# A nanobody against a DUF2442 domain-containing protein

The starting design was a 115-residue nanobody modelled against a DUF2442 domain-containing protein from Bacteroidota. All structures and binding effects described here were predicted by computation, and none was measured experimentally.

Target sequence: MSSLAEYKTIKATQVRIAAERFYVLLDDGRELGIPYDWYWRLAEATPEQLNNWRLIAGGQGISWEDLDEDLSVLGLLEGRKGVKREIMSG

Starting nanobody: QLQLVESGGGLVQAGGSMRLSCAASRNINLNTMGWHRQAPGKQRELVAKITDGIPLYADSVKGRFTISRDNTKNTVYLQMNSLKVEDTAVYYCAARSREGIEKYWGQGTQVTVSS

Computed backbone of the complex, before any changes:
């Protein structure tokens, strides 16, 4: 017998590429605007590369294969960033 | 330095199953781990990766292979079912952090599928 409420996983249904940020349409009706500068691989990309995105895992993630960058929708909602790390000696 | 150690390769009959494992030598923030493969005379290609729990598969393996990760052991697994001769390749573990430039590679493990 189950006693736990089901959790709804928020998913992307569409991505719109704009000049300084991308917008993610969520299946709960919100649209999330994310600056490319949050993710250094996107910040260094050309507009052509930025437009080559696809949804993965049923909309739980967004992939830019040419940039080797995958973002989780949950991570975007939680504000997780990926700015370039300073070079560190080992 | 960070090392990735693959295990589980070998010889298997077509239609069979095999499981690959890859463990990272340090518990650092590796947000992506995955597998690439290189068949003789071909370029290395992505097989599957998992980023922050989100899997992505190459079309040629979707439905047959399953990637999973145990974050407490910094270990990624590739369950390969319904293997085909075309899956024969050296399989390389790969990992990276979101912030880092470098992609780390294992030394590779041979998977051979015989008809």
């Amino acid at each position: 017998m189950s006693s736990l409420a089901e959790y709804k996983t928020i998913k992307a249904t569409q991505v719109r590429i704009a000049a300084e940020r991308f917008y993610v349409l969520l299946d709960d009706g919100r649209e999330l605007g994310i600056p490319y500068d949050w993710y250094w691989r996107l910040a260094e990309a050309t507009p052509e590369q930025l437009n080559n995105w696809r949804l993965i895992a049923g909309g739980q993630g967004i992939s830019w294969e040419d940039l080797d960058e995958d973002l989780s929708v949950l991570g975007l909602l939680e504000g997780r960033k990926g700015v370039k790390r300073e070079i560190m000696s080992g | 330095q960070l090392q990735l150690v693959e295990s589980g390769g070998g010889l298997v009959q077509a239609g069979g199953s095999m499981r690959l494992s890859c463990a990272a030598s340090r518990n650092i923030n590796l947000n992506t781990m995955g597998w690439h493969r290189q068949a003789p005379g071909k370029q290395r290609e992505l097989v599957a990766k998992i980023t922050d729990g989100i899997p992505l598969y190459a079309d040629s393996v979707k439905g047959r292979f399953t990637i999973s990760r145990d974050n407490t052991k910094n270990t990624v697994y590739l369950q390969m079912n319904s293997l085909k001769v075309e899956d024969t390749a050296v399989y390389y573990c790969a990992a990276r952090s979101r912030e880092g430039i470098e992609k780390y590679w294992g030394q590779g493990t041979q998977v051979t599928v015989s008809s």

Residues are numbered sequentially along each chain, not by an antibody scheme. The nanobody engaged the target through its CDR2 and CDR3 loops. In CDR2, Ile54 and Leu56 rested on target Ile56, a strand residue, while Lys49 formed salt bridges with target Asp68 and Asp70. CDR3 reached across the same acidic strand, the target's helical Trp40 and Arg41, and a target loop carrying Lys84 and Arg85.

Each step made one replacement in the template, meaning the best design so far.

## Step 1: glutamate 99 to glutamine

Predicted affinity fell sharply on changing glutamate 99 to glutamine. In CDR3, Glu99 had lain against target Arg85 and used its backbone to hydrogen-bond with target Trp40 and Arg85. Glutamine could in principle do the same, yet the variant had no reliable pose. The negative charge may have mattered beside this basic target loop.

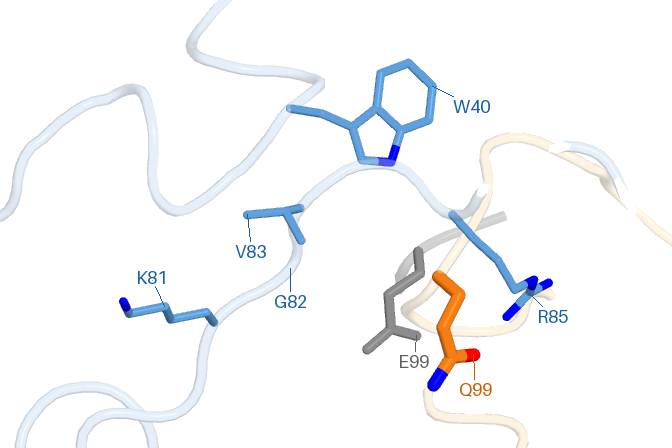
Glutamate 99 (gray) to glutamine (orange), laid onto the template's pose, with target residues including Trp40, Lys81 and Arg85 in blue. Throughout, dashed lines are the polar contacts of just the one model drawn; the text counts only contacts that most of the models share.

## Step 2: serine 97 to alanine

The calculation strongly disfavored serine 97 to alanine. This CDR3 serine had hydrogen-bonded to target Arg85, and the variant could not be placed with confidence. Alanine lacks the hydroxyl, which may have served that bond or helped shape the loop.

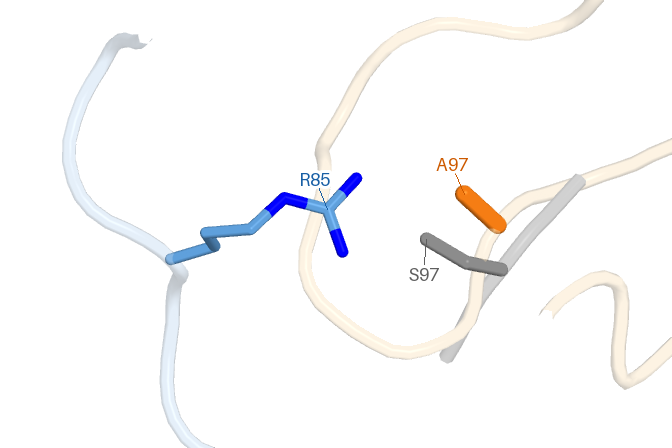
Serine 97 to alanine, overlaid on the template's pose beside target Arg85.

## Step 3: leucine 56 to phenylalanine

Changing leucine 56 to phenylalanine had a large negative predicted effect. The CDR2 leucine had packed against target Ile56, but no dependable complex emerged with phenylalanine. A rigid ring was perhaps too bulky for a site bordered by the target's polar Arg54, Ser63 and Asp70.

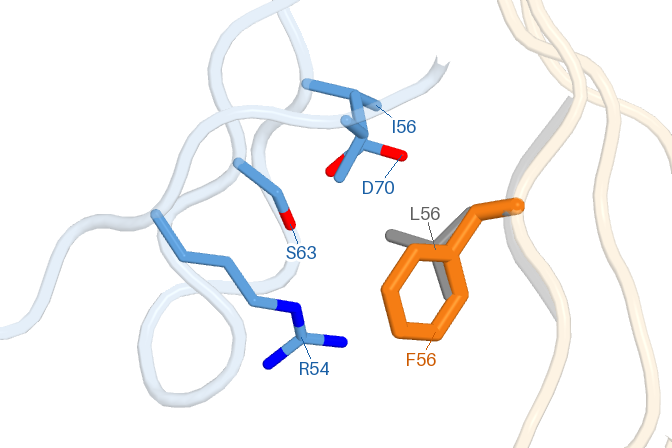
Leucine 56 to phenylalanine in the template's pose, with target Arg54, Ile56, Ser63 and Asp70.

## Step 4: arginine 96 to aspartate

Arginine 96 to aspartate was predicted to impair binding severely. Arg96, in CDR3, had packed against target Arg41 despite their like charges, and held target Asp68 through a salt bridge and a hydrogen bond to its backbone. The variant's placement was uncertain. Charge reversal probably cost more at Asp68 than it could gain near Arg41.

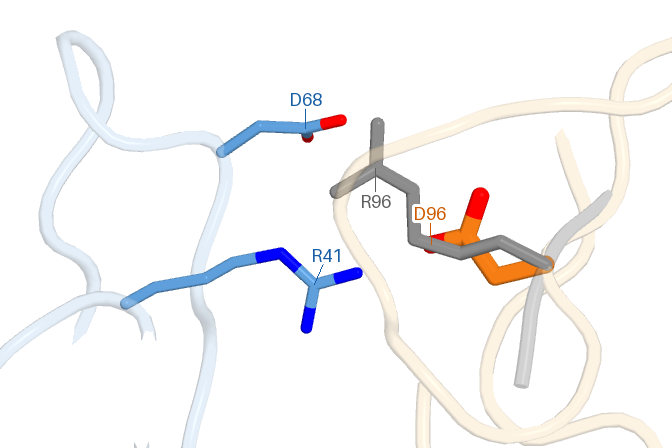
Arginine 96 to aspartate, superimposed on the template's pose near target Arg41 and Asp68.

## Step 5: isoleucine 101 to tyrosine

By the model, isoleucine 101 to tyrosine made the nanobody far less likely to bind. The CDR3 isoleucine had nestled against target Trp40 and Lys84. Tyrosine yielded no convincing arrangement, suggesting that its longer, flat side chain could not stand in for a compact, branched one.

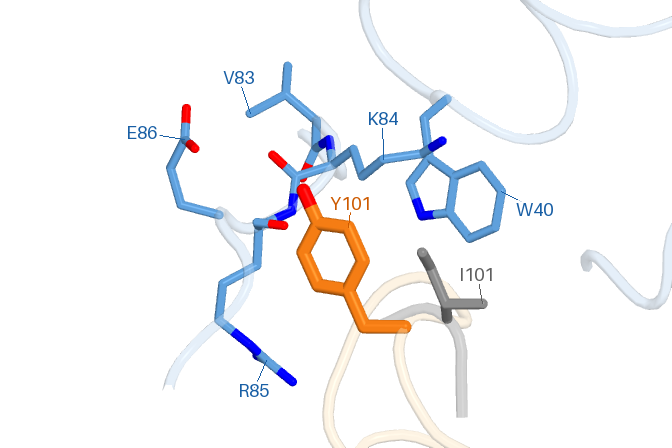
Isoleucine 101 to tyrosine in the template's pose, with target Trp40 and Val83 through Glu86.

## Step 6: glycine 100 to phenylalanine

The predicted effect of glycine 100 to phenylalanine was negative. This CDR3 position kept its backbone hydrogen bond to target Arg41, and the ring added packing against target Arg85 and Ile87. Nanobody Lys49 also gained packing against target Asp70, and nanobody Asp52 gained packing and a hydrogen bond with target Ser72.

However, the neighboring Glu99 lost its backbone hydrogen bond to target Trp40. Glycine permits backbone shapes that other residues resist, so loop geometry may have outweighed the added contacts.

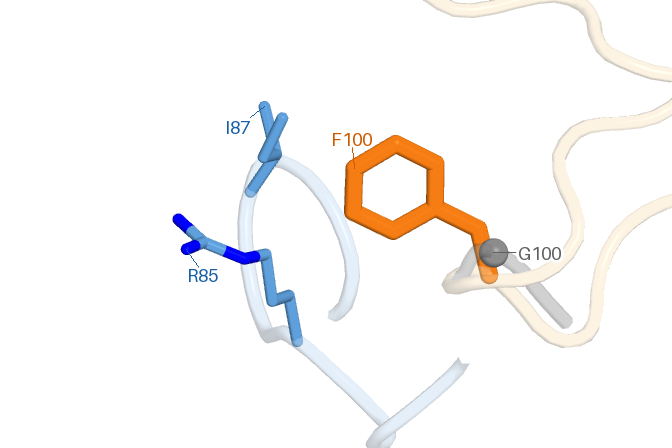
Glycine 100 to phenylalanine, with target Arg85 and Ile87.

## Step 7: lysine 103 to arginine

With lysine 103 changed to arginine, predicted affinity dropped steeply. Lys103, in CDR3, had formed a salt bridge with target Asp68. Arginine preserved the charge, but the model settled on no clear pose. Since nanobody Lys49 and Arg96 converged on the same aspartate, there may have been little room for another broad guanidinium group.

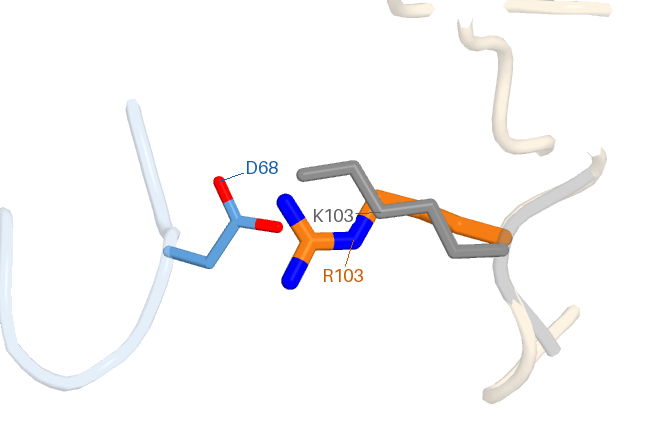
Lysine 103 to arginine, laid onto the template's pose beside target Asp68.

## Step 8: leucine 56 to tryptophan

Leucine 56 to tryptophan was heavily disfavored by the calculation. Where leucine had rested on target Ile56, tryptophan gave no trustworthy contacts. Together with the phenylalanine result, this suggested that large aromatic groups fitted poorly against the target's strands.

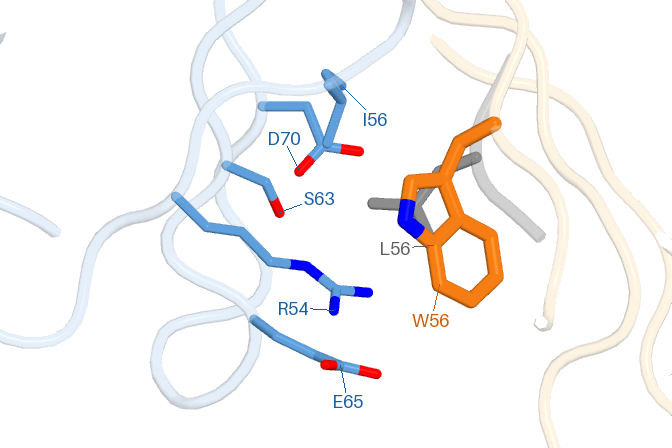
Leucine 56 to tryptophan, with target Arg54, Ile56, Ser63, Glu65 and Asp70.

## Step 9: arginine 98 to phenylalanine

Binding became much less likely, by the model, on changing arginine 98 to phenylalanine. This CDR3 arginine had packed against target Tyr39 and Gly82, formed a salt bridge with target Glu69 and hydrogen-bonded to the backbone of target Asp70. Its own backbone bonded to target Trp40 and Arg41. The variant lacked a credible pose, plausibly because a phenyl ring offers neither charge nor hydrogen-bond donors.

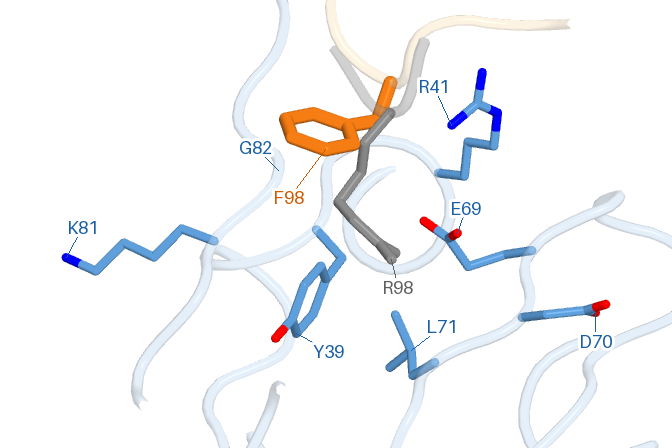
Arginine 98 to phenylalanine in the template's pose, among target residues including Tyr39, Glu69, Asp70 and Gly82.

## Step 10: glutamate 99 to serine

Glutamate 99 to serine had a strongly negative predicted effect. The template's contacts with target Trp40 and Arg85 gave way to an ill-defined complex. Serine is shorter than glutamate, but the similarly sized glutamine had also fared badly, making lost charge the likelier common cause.

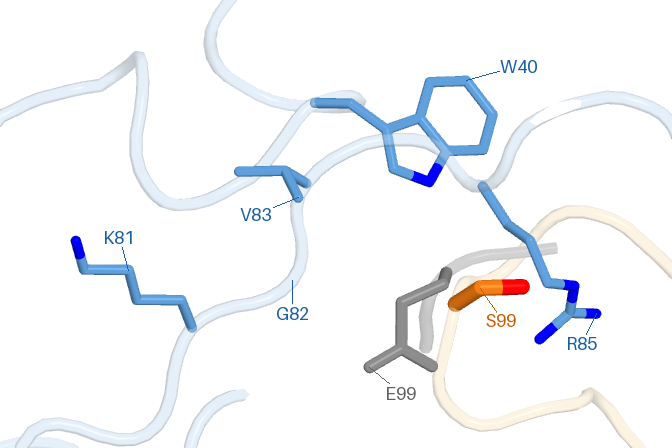
Glutamate 99 to serine, overlaid on the template's pose near target Trp40, Lys81, Gly82, Val83 and Arg85.

## Step 11: aspartate 52 to glutamine

A large fall in predicted affinity followed the change of aspartate 52 to glutamine. Asp52, in CDR2, had made a salt bridge with target Arg80, which a neutral amide cannot reproduce. The variant was not reliably positioned, again suggesting that an acidic group suited the target's basic loop.

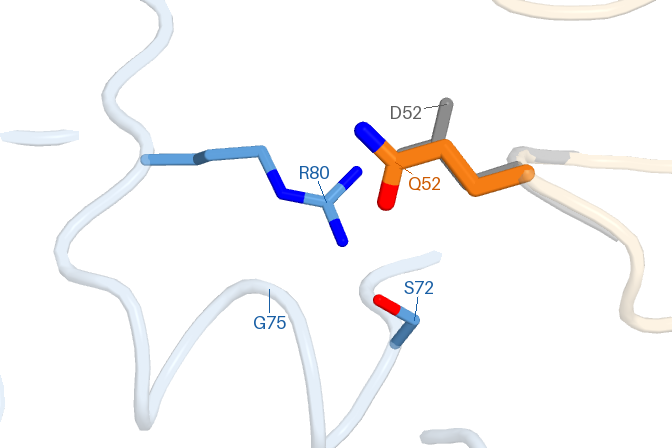
Aspartate 52 to glutamine in the template's pose, with target Ser72, Gly75 and Arg80.

## Step 12: asparagine 29 to aspartate

The calculation favored asparagine 29 to aspartate, and this variant succeeded the starting design as the template. Neither residue at this CDR1 position made a persistent contact with the target, so the contacts did not explain the gain.

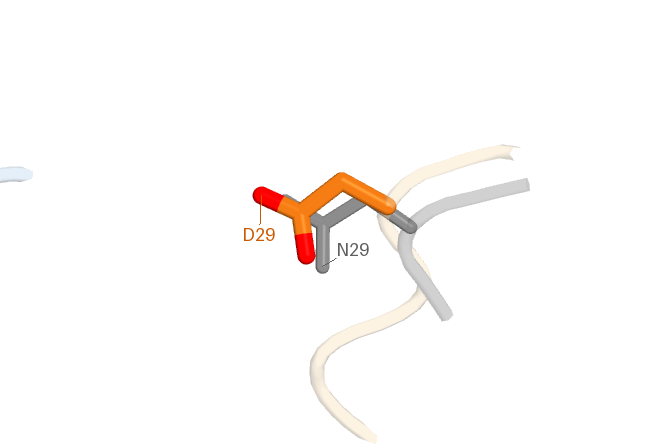
Asparagine 29 to aspartate, with no target residue near enough to be drawn.

## Step 13: proline 55 to histidine

Proline 55 to histidine, made with Asp29 in place, was predicted to impair binding greatly. The CDR2 proline had only grazed target Ile56 and Ala57, yet the variant had no secure placement. Such light contact hardly explained the loss; proline may instead have held the loop in shape.

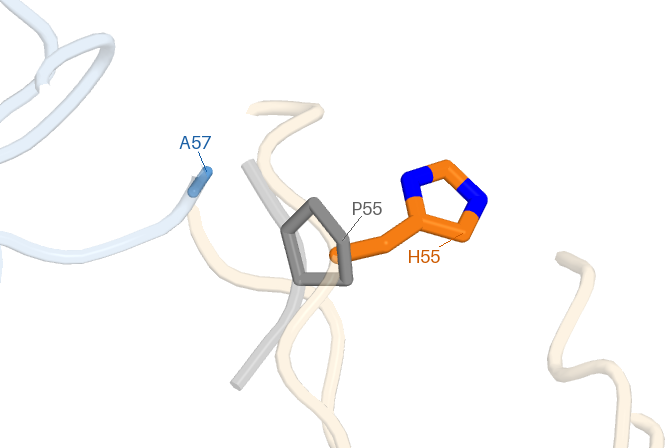
Proline 55 to histidine, beside target Ala57.

## Step 14: leucine 56 to asparagine

Predicted affinity rose on changing leucine 56 to asparagine. The new residue kept leucine's packing against target Ile56 and added hydrogen bonds to target Arg54, Ser63 and Asp70. Asparagine is fairly close to leucine in shape, but its amide both donates and accepts hydrogen bonds, which apparently suited this polar patch. The template now carried Asp29 and Asn56.

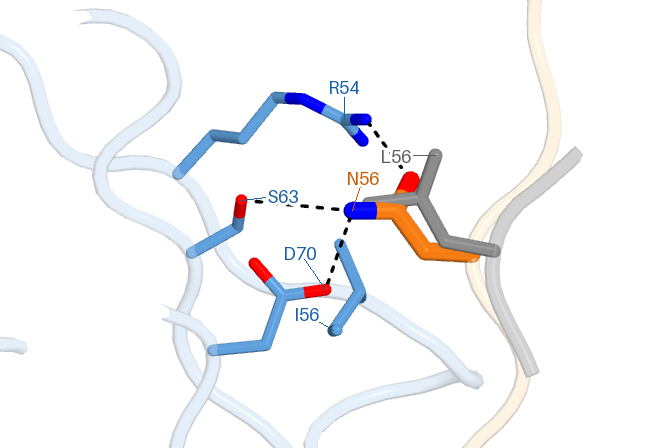
Leucine 56 to asparagine, with target Arg54, Ile56, Ser63 and Asp70.

## Step 15: asparagine 56 to aspartate

Asparagine 56 to aspartate was disfavored by the calculation, so the template kept Asn56. Aspartate still touched target Ile56 and formed a salt bridge with target Arg54, but the hydrogen bonds to target Ser63 and Asp70 disappeared. Nanobody Lys49 lost its salt bridge to target Asp68 while gaining packing against Asp70, and nanobody Lys62 no longer lay close to the like-charged Arg54.

Exchanging a hydrogen-bond donor for a negative charge near target Asp70 probably cost more than the better pairing at Arg54 returned.

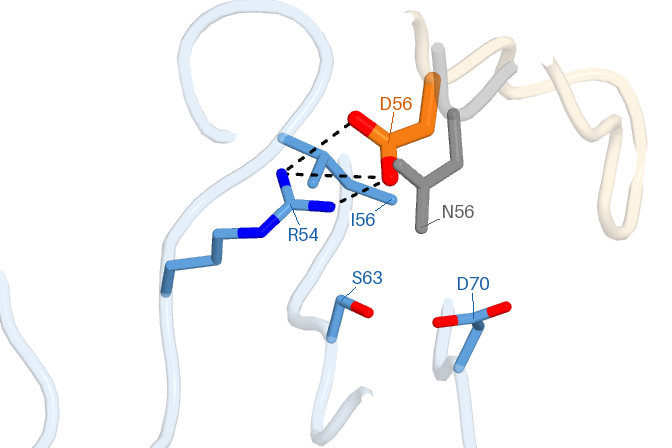
Asparagine 56 to aspartate, with target Arg54, Ile56, Ser63 and Asp70.

## Step 16: arginine 98 to tryptophan

For arginine 98 to tryptophan, the predicted effect was large and negative. As with phenylalanine, the model found no well-supported complex. Tryptophan offers ample surface for packing against target Tyr39, but presumably could not make up for arginine's salt bridge to target Glu69 and its reach to the backbone of target Asp70.

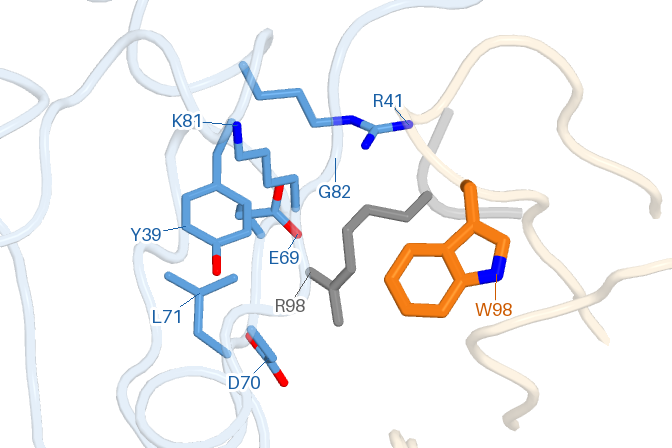
Arginine 98 to tryptophan in the template's pose, among target residues including Tyr39, Glu69, Asp70 and Gly82.

## The resulting design

The best design combined asparagine 29 to aspartate with leucine 56 to asparagine. It ranked far above the start in the calculation, and its interface was predicted with confidence.

Final nanobody: QLQLVESGGGLVQAGGSMRLSCAASRNIDLNTMGWHRQAPGKQRELVAKITDGIPNYADSVKGRFTISRDNTKNTVYLQMNSLKVEDTAVYYCAARSREGIEKYWGQGTQVTVSS

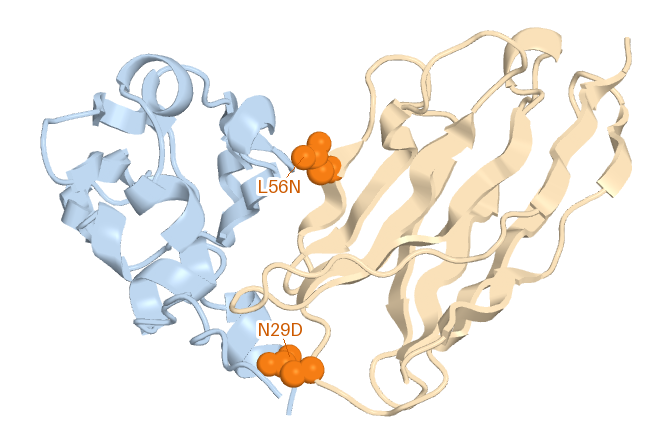
The whole final complex, with the target pale blue, the nanobody pale orange and its Asp29 and Asn56 side chains as orange spheres.

## What this target wants from a binder

The predictions favored positive side chains facing the target's acidic strand, Asp68 to Asp70. Nanobody Lys49, Arg96, Arg98 and Lys103 supplied them, and shape seemed to count along with charge, since arginine could not replace Lys103. Nonpolar packing came from nanobody Ile54 on target Ile56 and from nanobody Ile101 on target Trp40. At nanobody position 56, the preferred side chain was a compact, neutral amide able to pack and hydrogen-bond at once.

The calculation also favored keeping the nanobody's acidic Asp52 and Glu99 and the hydroxyl of Ser97, although the starting contacts of Asp52 and Ser97 were not evident in the final interface. Pro55 and Gly100 were preferred to the alternatives tried, possibly for loop shape, and Asp29 was favored without a steady contact.

The changes to avoid in the nanobody, by these predictions, were aromatic side chains at positions 55, 56, 98, 100 and 101, loss or reversal of the interface charges tested, and an acid in place of the amide facing target Asp70.